Designing a minibinder against a GIY-YIG nuclease family protein

The target was a GIY-YIG nuclease family protein from the Sinorhizobium/Ensifer group: MELKIEAVSGIYEIRHLASNTAYVGRTVNLKKRRCQHYSALAYGRHSNKSMQRDYDASREGKSAFLFSVLEYGEPDHLAELEQAYISSGNYRYNRSNDALSGCGVGEGHHRYSGTFKTPWGEFPSSYQAASGSEGLMSQAAVWLVCGNPERAITRKAYGKSRYLMTTFDESVVGKRWSDLGFGFIEKANEQH

The starting binder was: MSEEFRAMVRNAAEEVLDMDADYVQLYDENGVIYNVFVFREGGRVFVQVYLDENDEFVDEFEL

In silico complex, binder last:
Amino acid sequence: MELKIEAVSGIYEIRHLASNTAYVGRTVNLKKRRCQHYSALAYGRHSNKSMQRDYDASREGKSAFLFSVLEYGEPDHLAELEQAYISSGNYRYNRSNDALSGCGVGEGHHRYSGTFKTPWGEFPSSYQAASGSEGLMSQAAVWLVCGNPERAITRKAYGKSRYLMTTFDESVVGKRWSDLGFGFIEKANEQH
Amino acid sequence: MSEEFRAMVRNAAEEVLDMDADYVQLYDENGVIYNVFVFREGGRVFVQVYLDENDEFVDEFEL
Repeated sequence: MELKIEAVSGIYEIRHLASNTAYVGRTVNLKKRRCQHYSALAYGRHSNKSMQRDYDASREGKSAFLFSVLEYGEPDHLAELEQAYISSGNYRYNRSNDALSGCGVGEGHHRYSGTFKTPWGEFPSSYQAASGSEGLMSQAAVWLVCGNPERAITRKAYGKSRYLMTTFDESVVGKRWSDLGFGFIEKANEQH
Repeated sequence: MSEEFRAMVRNAAEEVLDMDADYVQLYDENGVIYNVFVFREGGRVFVQVYLDENDEFVDEFEL
């Protein structure tokens, strides 16, 4: 595990080691922002398309990028501090993205809109889909399954799923979740 | 955080592990969305929870 980052305010960089290209940002929670960057890259949803492209081209996964704290600072000074780093011209990933650097908006870049497909219906959220299952699947399970519909159903998954054990015998093991009707339809333009 | 919330997070984290994923969005009954991240360190498993709305840290514990 990498060194634990403090959950405090500051300015950070995340650097693609092979190309020495970096992104600088601000955050009120350095620990969380590190996790968000790596998670977004790993799931192919990072808002900086150049960073995503470099991540996808690497065989090293998260090791291709290094997150570092540049300085700590008070929340109301972070924008000014960040702009000074951006203006230095040393952060080429910032040139390829709009001025959402240091964005603390959790929902501004996340796509909540879309349709969760299940064998019992289609729903605008995993919470509603889980409610429609009448206790057979948790909200988290629906979210994960609909987000990974091409994964094979394992024997472990069968044994842990009330839905699967109630609806099928063990012959379902080895089928994909999409074979059962699970999926997600992402919408391109959301009201924001 | 309440023990009921932590139990819900533990269950969600187990789902993440079972899918060989890194995180899941967990919705509570009021529609609040949490990002639940799961990490391995030295054979131990840890969980970090953030509010999706404003990136606020909520909780961290070993699974």

All structures and binding changes described here were computed predictions, not laboratory observations.

1. D20→E, when placed in the starting binder, left predicted binding about where it was. The loop aspartate had only grazed target R151. The longer glutamate formed a salt bridge with target R45 and backbone hydrogen bonds to both arginines, but these brought no clear benefit, and the starting design remained the running best.

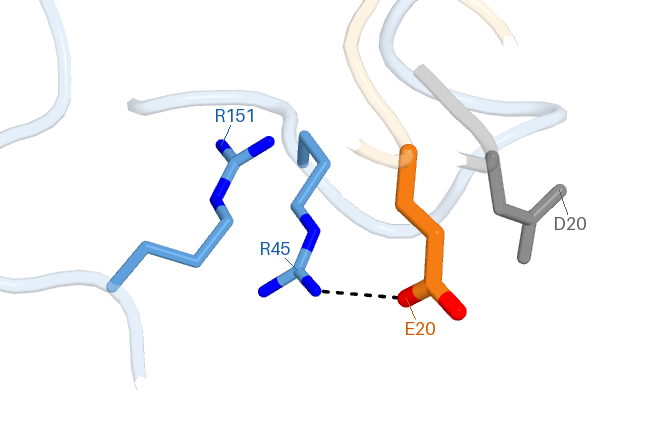
D20→E beside target R45 and R151, with the old side chain in gray, the new one in orange and target residues in blue. In every panel, a dashed line is a polar contact in that particular model; some don't hold up in repeat predictions, and the text doesn't count them.

2. Against the running best, M8→Q was predicted to make a better binder. This methionine in the first helix had no steady partner, whereas glutamine's amide hydrogen-bonded to target Q139. The binder also resettled, letting its E15 bond to target S138, though that had happened without benefit in the first round. Q8 was carried forward.

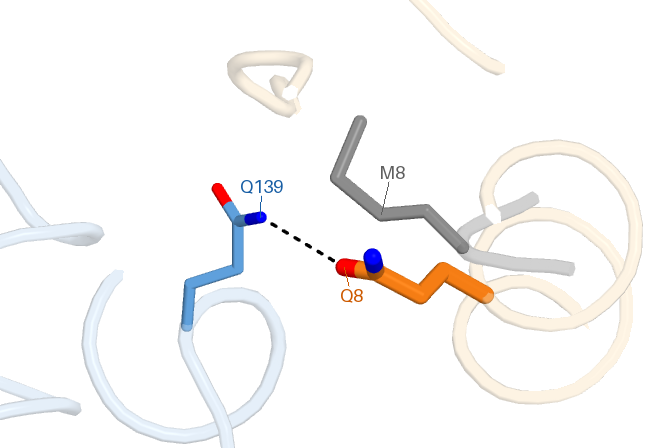
M8→Q beside target Q139.

3. Following A12→L/R40→K/E41→D, the binder was expected to hold about as tightly as the running best. Helix position 12 made fuller contact with target A140. On the second strand, position 40 left target Y43 and the like-charged R45, while position 41 lost its salt bridge to target K62. Gains and losses may have cancelled, and nothing was kept.

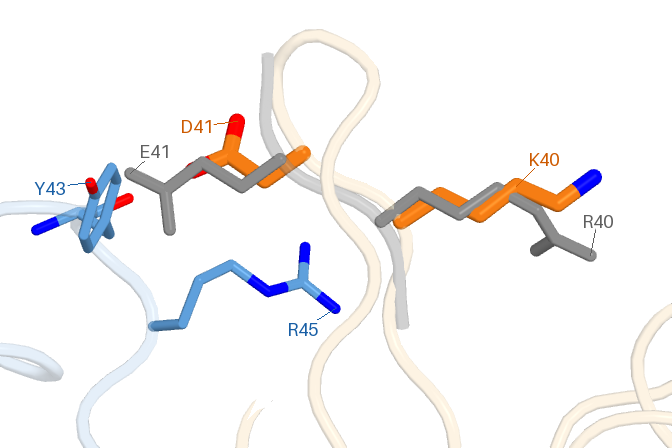
R40→K/E41→D near target Y43 and R45, with the old binder overlaid on the new pose.

4. E15→D/R40→E/R44→K, introduced into the running best, left modelled binding essentially unmoved. Helix position 15 traded its hydrogen bond with target S138 for a salt bridge with target K160, perhaps an even exchange. Binder position 40 again left target Y43, and position 44, on the third strand, stayed without a partner. The set was dropped.

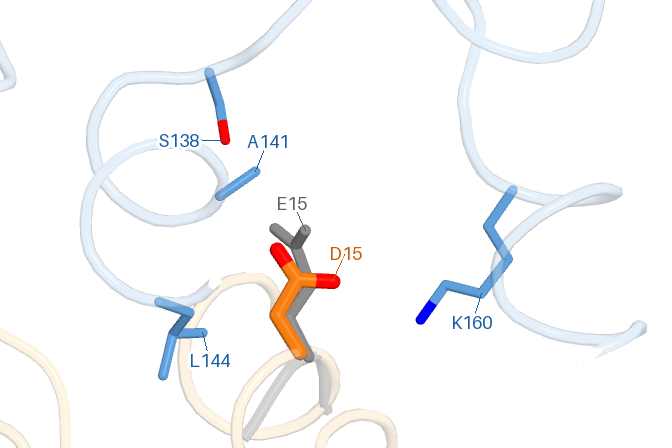
E15→D among target S138, A141, L144 and K160, with the old binder overlaid.

5. Against the running best, M19→H/V24→A/Y50→F was predicted to yield a poorer binder. Histidine at helix position 19 kept target L144 but lost V145, and alanine on the first strand no longer reached target A140. Third-strand position 50 moved from target N29 and K32 to Q36 and S39. Thinner hydrophobic packing was a plausible cause, although no single substitution could be blamed. None was retained.

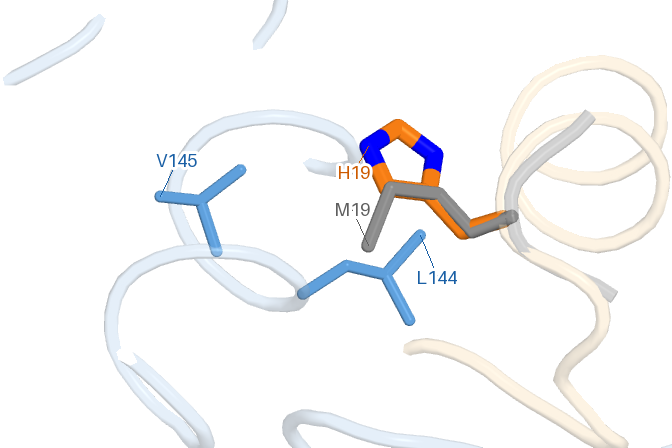
M19→H beside target L144 and V145, with the old binder overlaid.

6. Following Y23→F, the binder was predicted to grip the target more tightly. Both rings lay against target W143 from the first strand, and the repositioned binder even lost the contact between its Y50 and target K32. The contacts did not explain the gain, though the hydroxyl may have been costly to bury. F23 joined Q8 in the running best.

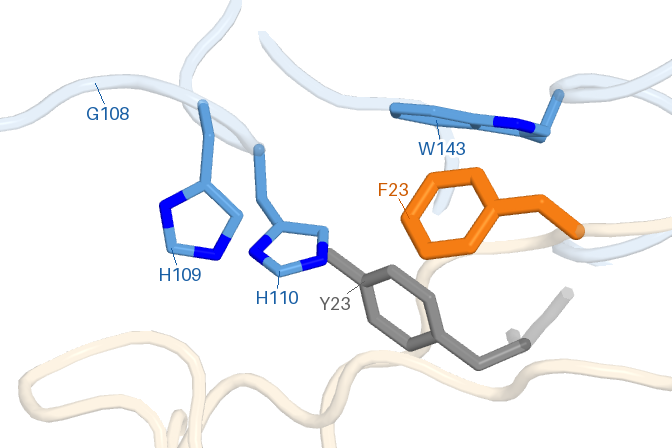
Y23→F near target G108, H109, H110 and W143.

7. A21→I, when placed in the running best, shifted predicted binding unfavorably. The loop alanine had only brushed target L144, while isoleucine pressed against both L144 and R151. More contact therefore did not help. The branched side chain may have crowded the loop or nudged the binder into a poorer fit, and alanine stayed.

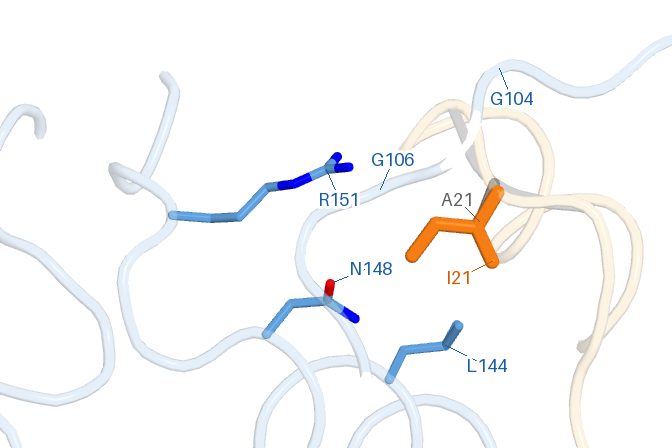
A21→I near target L144, N148 and R151, with the old binder overlaid.

8. Against the running best, M19→Y/Y27→E/F39→Y was computed to give a better binder. Tyrosine at position 19 preserved methionine's contacts with target L144 and R151 and added V145 and W177. First-strand position 27 lost target S125 but retained Y127 and a backbone hydrogen bond to Q139. Second-strand position 39 left target S39. An aromatic ring covering more of a hydrophobic patch was an appealing explanation, but it was never tested alone. All three substitutions were carried forward.

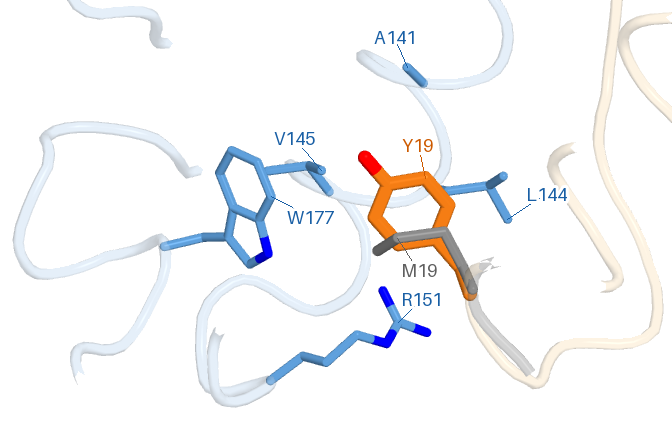
M19→Y among target A141, L144, V145, R151 and W177.

9. Following D52→E, predicted binding was about as tight as before. The loop aspartate had skimmed target R111, whereas glutamate rested on target H109 and hydrogen-bonded to it. That bond may only have repaid the cost of stripping water from the carboxylate, and the running best stood.

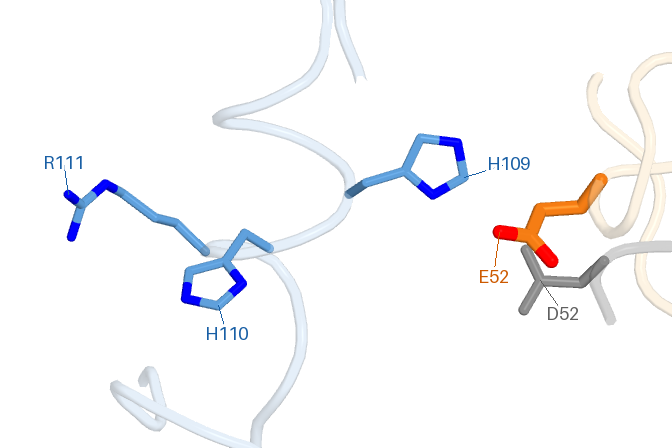
D52→E beside target H109, H110 and R111.

10. E15→I/Y19→W/E56→D, placed in the running best, shifted modelled binding sharply for the worse. Isoleucine exchanged the hydrogen bond to target S138 for nonpolar contact with A141 and L144. Tryptophan kept tyrosine's partners and added target N148, but binder V16 came away from target L144. Loop position 56 stayed out of contact. The lost bond or crowding along the helix could have been responsible, and the set was discarded.

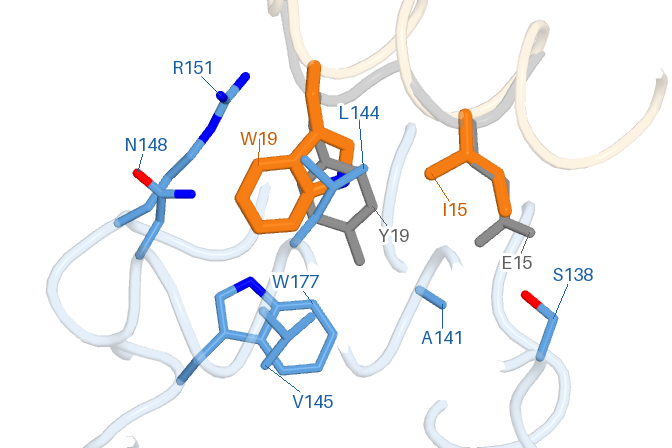
E15→I/Y19→W near target S138, A141, L144, N148 and W177, with the old binder overlaid.

11. Against the running best, D22→Q/R40→I/D55→L was predicted to leave a weaker binder. Loop residue D55 had lain against target K32 and made a backbone hydrogen bond to it, while leucine managed only a glancing contact with target K31. Loop position 22 lost a faint contact with target Y43, and position 40 had no partner either way. Losing K32 may have mattered most. Nothing was kept.

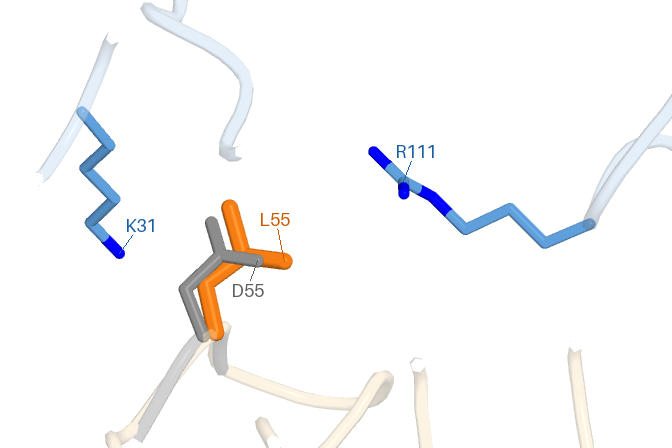
D55→L near target K31 and R111, with the old binder overlaid.

12. Following F23→Y/V24→T/E41→I, the binder was expected to hold far less tightly. Valine had touched target A140, W143 and L144, but the similarly sized, polar threonine retained only W143. Tyrosine stayed on W143 and added target H109, while isoleucine met target R45. Bringing hydroxyls to a hydrophobic surface probably hurt, consistent with round 6, and the running best was unchanged.

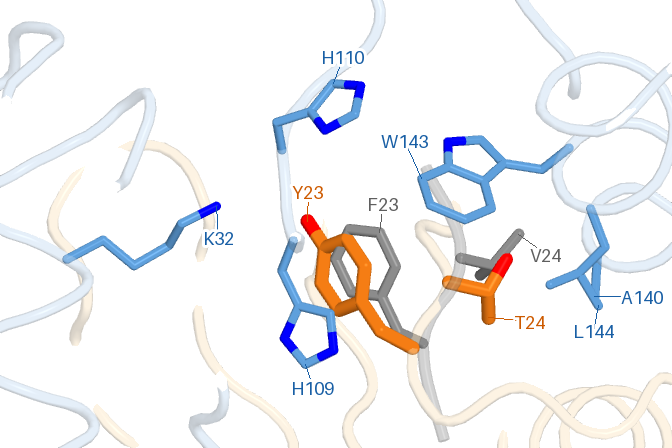
F23→Y/V24→T near target H109, A140, W143 and L144.

13. V16→W, when placed in the running best, caused a large unfavorable shift in predicted binding. The helix valine had sat against target L144. With tryptophan, the binder could not be placed reliably, so no new contacts could be trusted. The indole was probably too large for the space, and valine stayed.

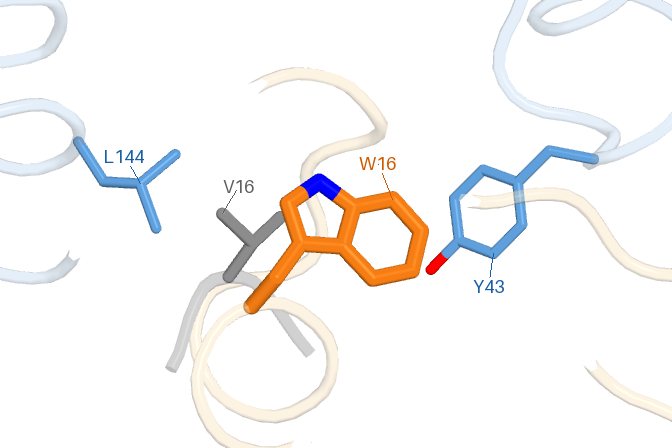
V16→W with target Y43 and L144.

14. Against the running best, F23→Y/Q25→P/D52→N was modelled as a poorer binder. First-strand positions 23 and 25 both still touched target W143, and position 52 drifted from the edge of target R111 to that of S47. However, binder V16 lost target L144 and binder L26 lost target A140. Proline lacks a backbone NH and may have distorted the strand, while the restored hydroxyl may also have hurt. The set was dropped.

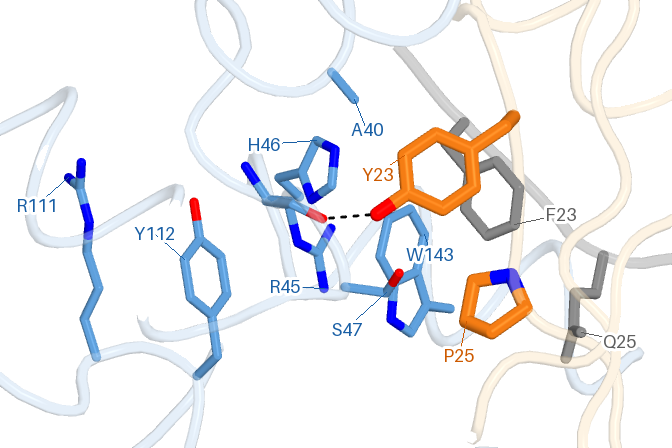
F23→Y/Q25→P near target R45, S47, R111 and W143.

15. Following E41→D, the binder was predicted to bind about as tightly as the running best. Glutamate had no steady partner here, whereas aspartate lay against target R45 and formed a salt bridge. As in round 1, pairing with that arginine brought no clear gain, perhaps because water competed for the charges. Glutamate stayed.

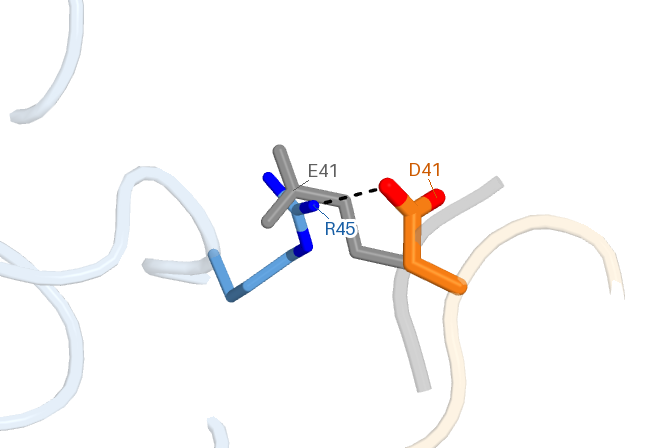
E41→D beside target R45, with the old binder overlaid.

16. N35→D/D52→L/E56→K, introduced into the running best, moved computed binding unfavorably. Leucine settled against target S47 and R111, where aspartate had only skimmed the arginine. Second-strand position 35 gained a faint contact with S47, and position 56 still had none. The contacts did not account for the decline, and none of these substitutions was kept.

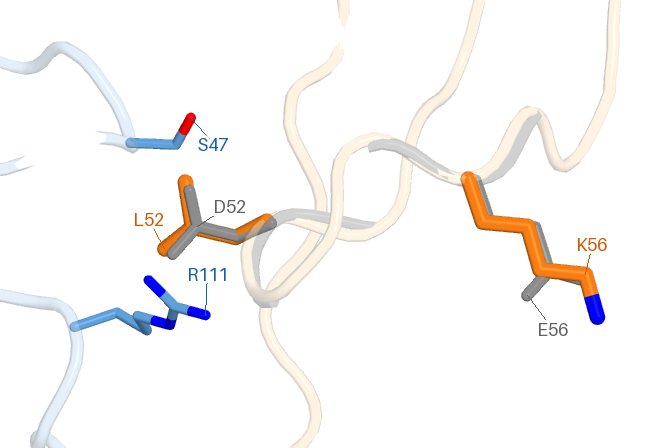
D52→L/E56→K near target S47 and R111, with the old binder overlaid.

The overall best came from round 8, carried M8→Q/M19→Y/Y23→F/Y27→E/F39→Y, and was predicted to bind far better than the start, with a confidently modelled interface: MSEEFRAQVRNAAEEVLDYDADFVQLEDENGVIYNVFVYREGGRVFVQVYLDENDEFVDEFEL

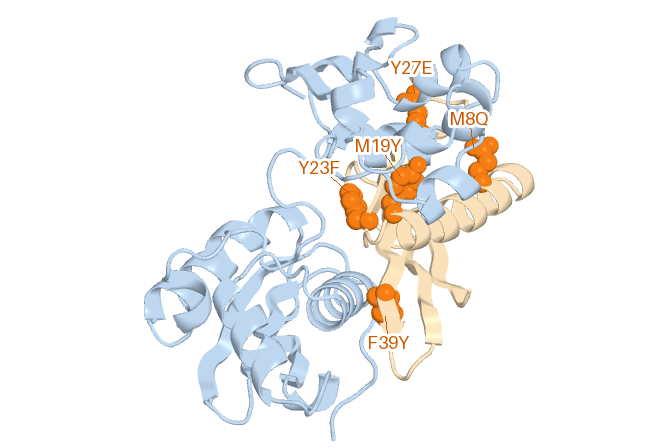
The final complex, with the target in pale blue, the binder in pale orange and side chains that differ from the start as orange spheres.

The predictions favored a binder whose first helix and first strand covered the hydrophobic surface formed by target A140, W143, L144, V145 and W177. On the binder, that meant compact valines at 16 and 24, phenylalanine at 23, glutamine at 25 and a small residue at 21. Tyrosine at 19 fitted this pattern, although it was favored only alongside other substitutions. Glutamine at 8 helped on its own, even though its hydrogen bond did not persist in the final model.

Around that center, the favored design kept polar links from binder E15 to target S138 and from binder D18 to target K160. Backbone hydrogen bonds joined binder E27 to target Q139 and binder D55 to target K32, with binder L26 and Y50 resting against those same two target residues.

The predictions argued against extra bulk at binder positions 16 and 21 and against a hydroxyl at 23. Less certainly, because they came in combinations, they disfavored histidine or tryptophan at 19, alanine or threonine at 24, proline at 25, and nonpolar replacements for the acids at 15, 52 and 55. Extra polar bonds to target R45 or H109 were not enough to improve predicted binding.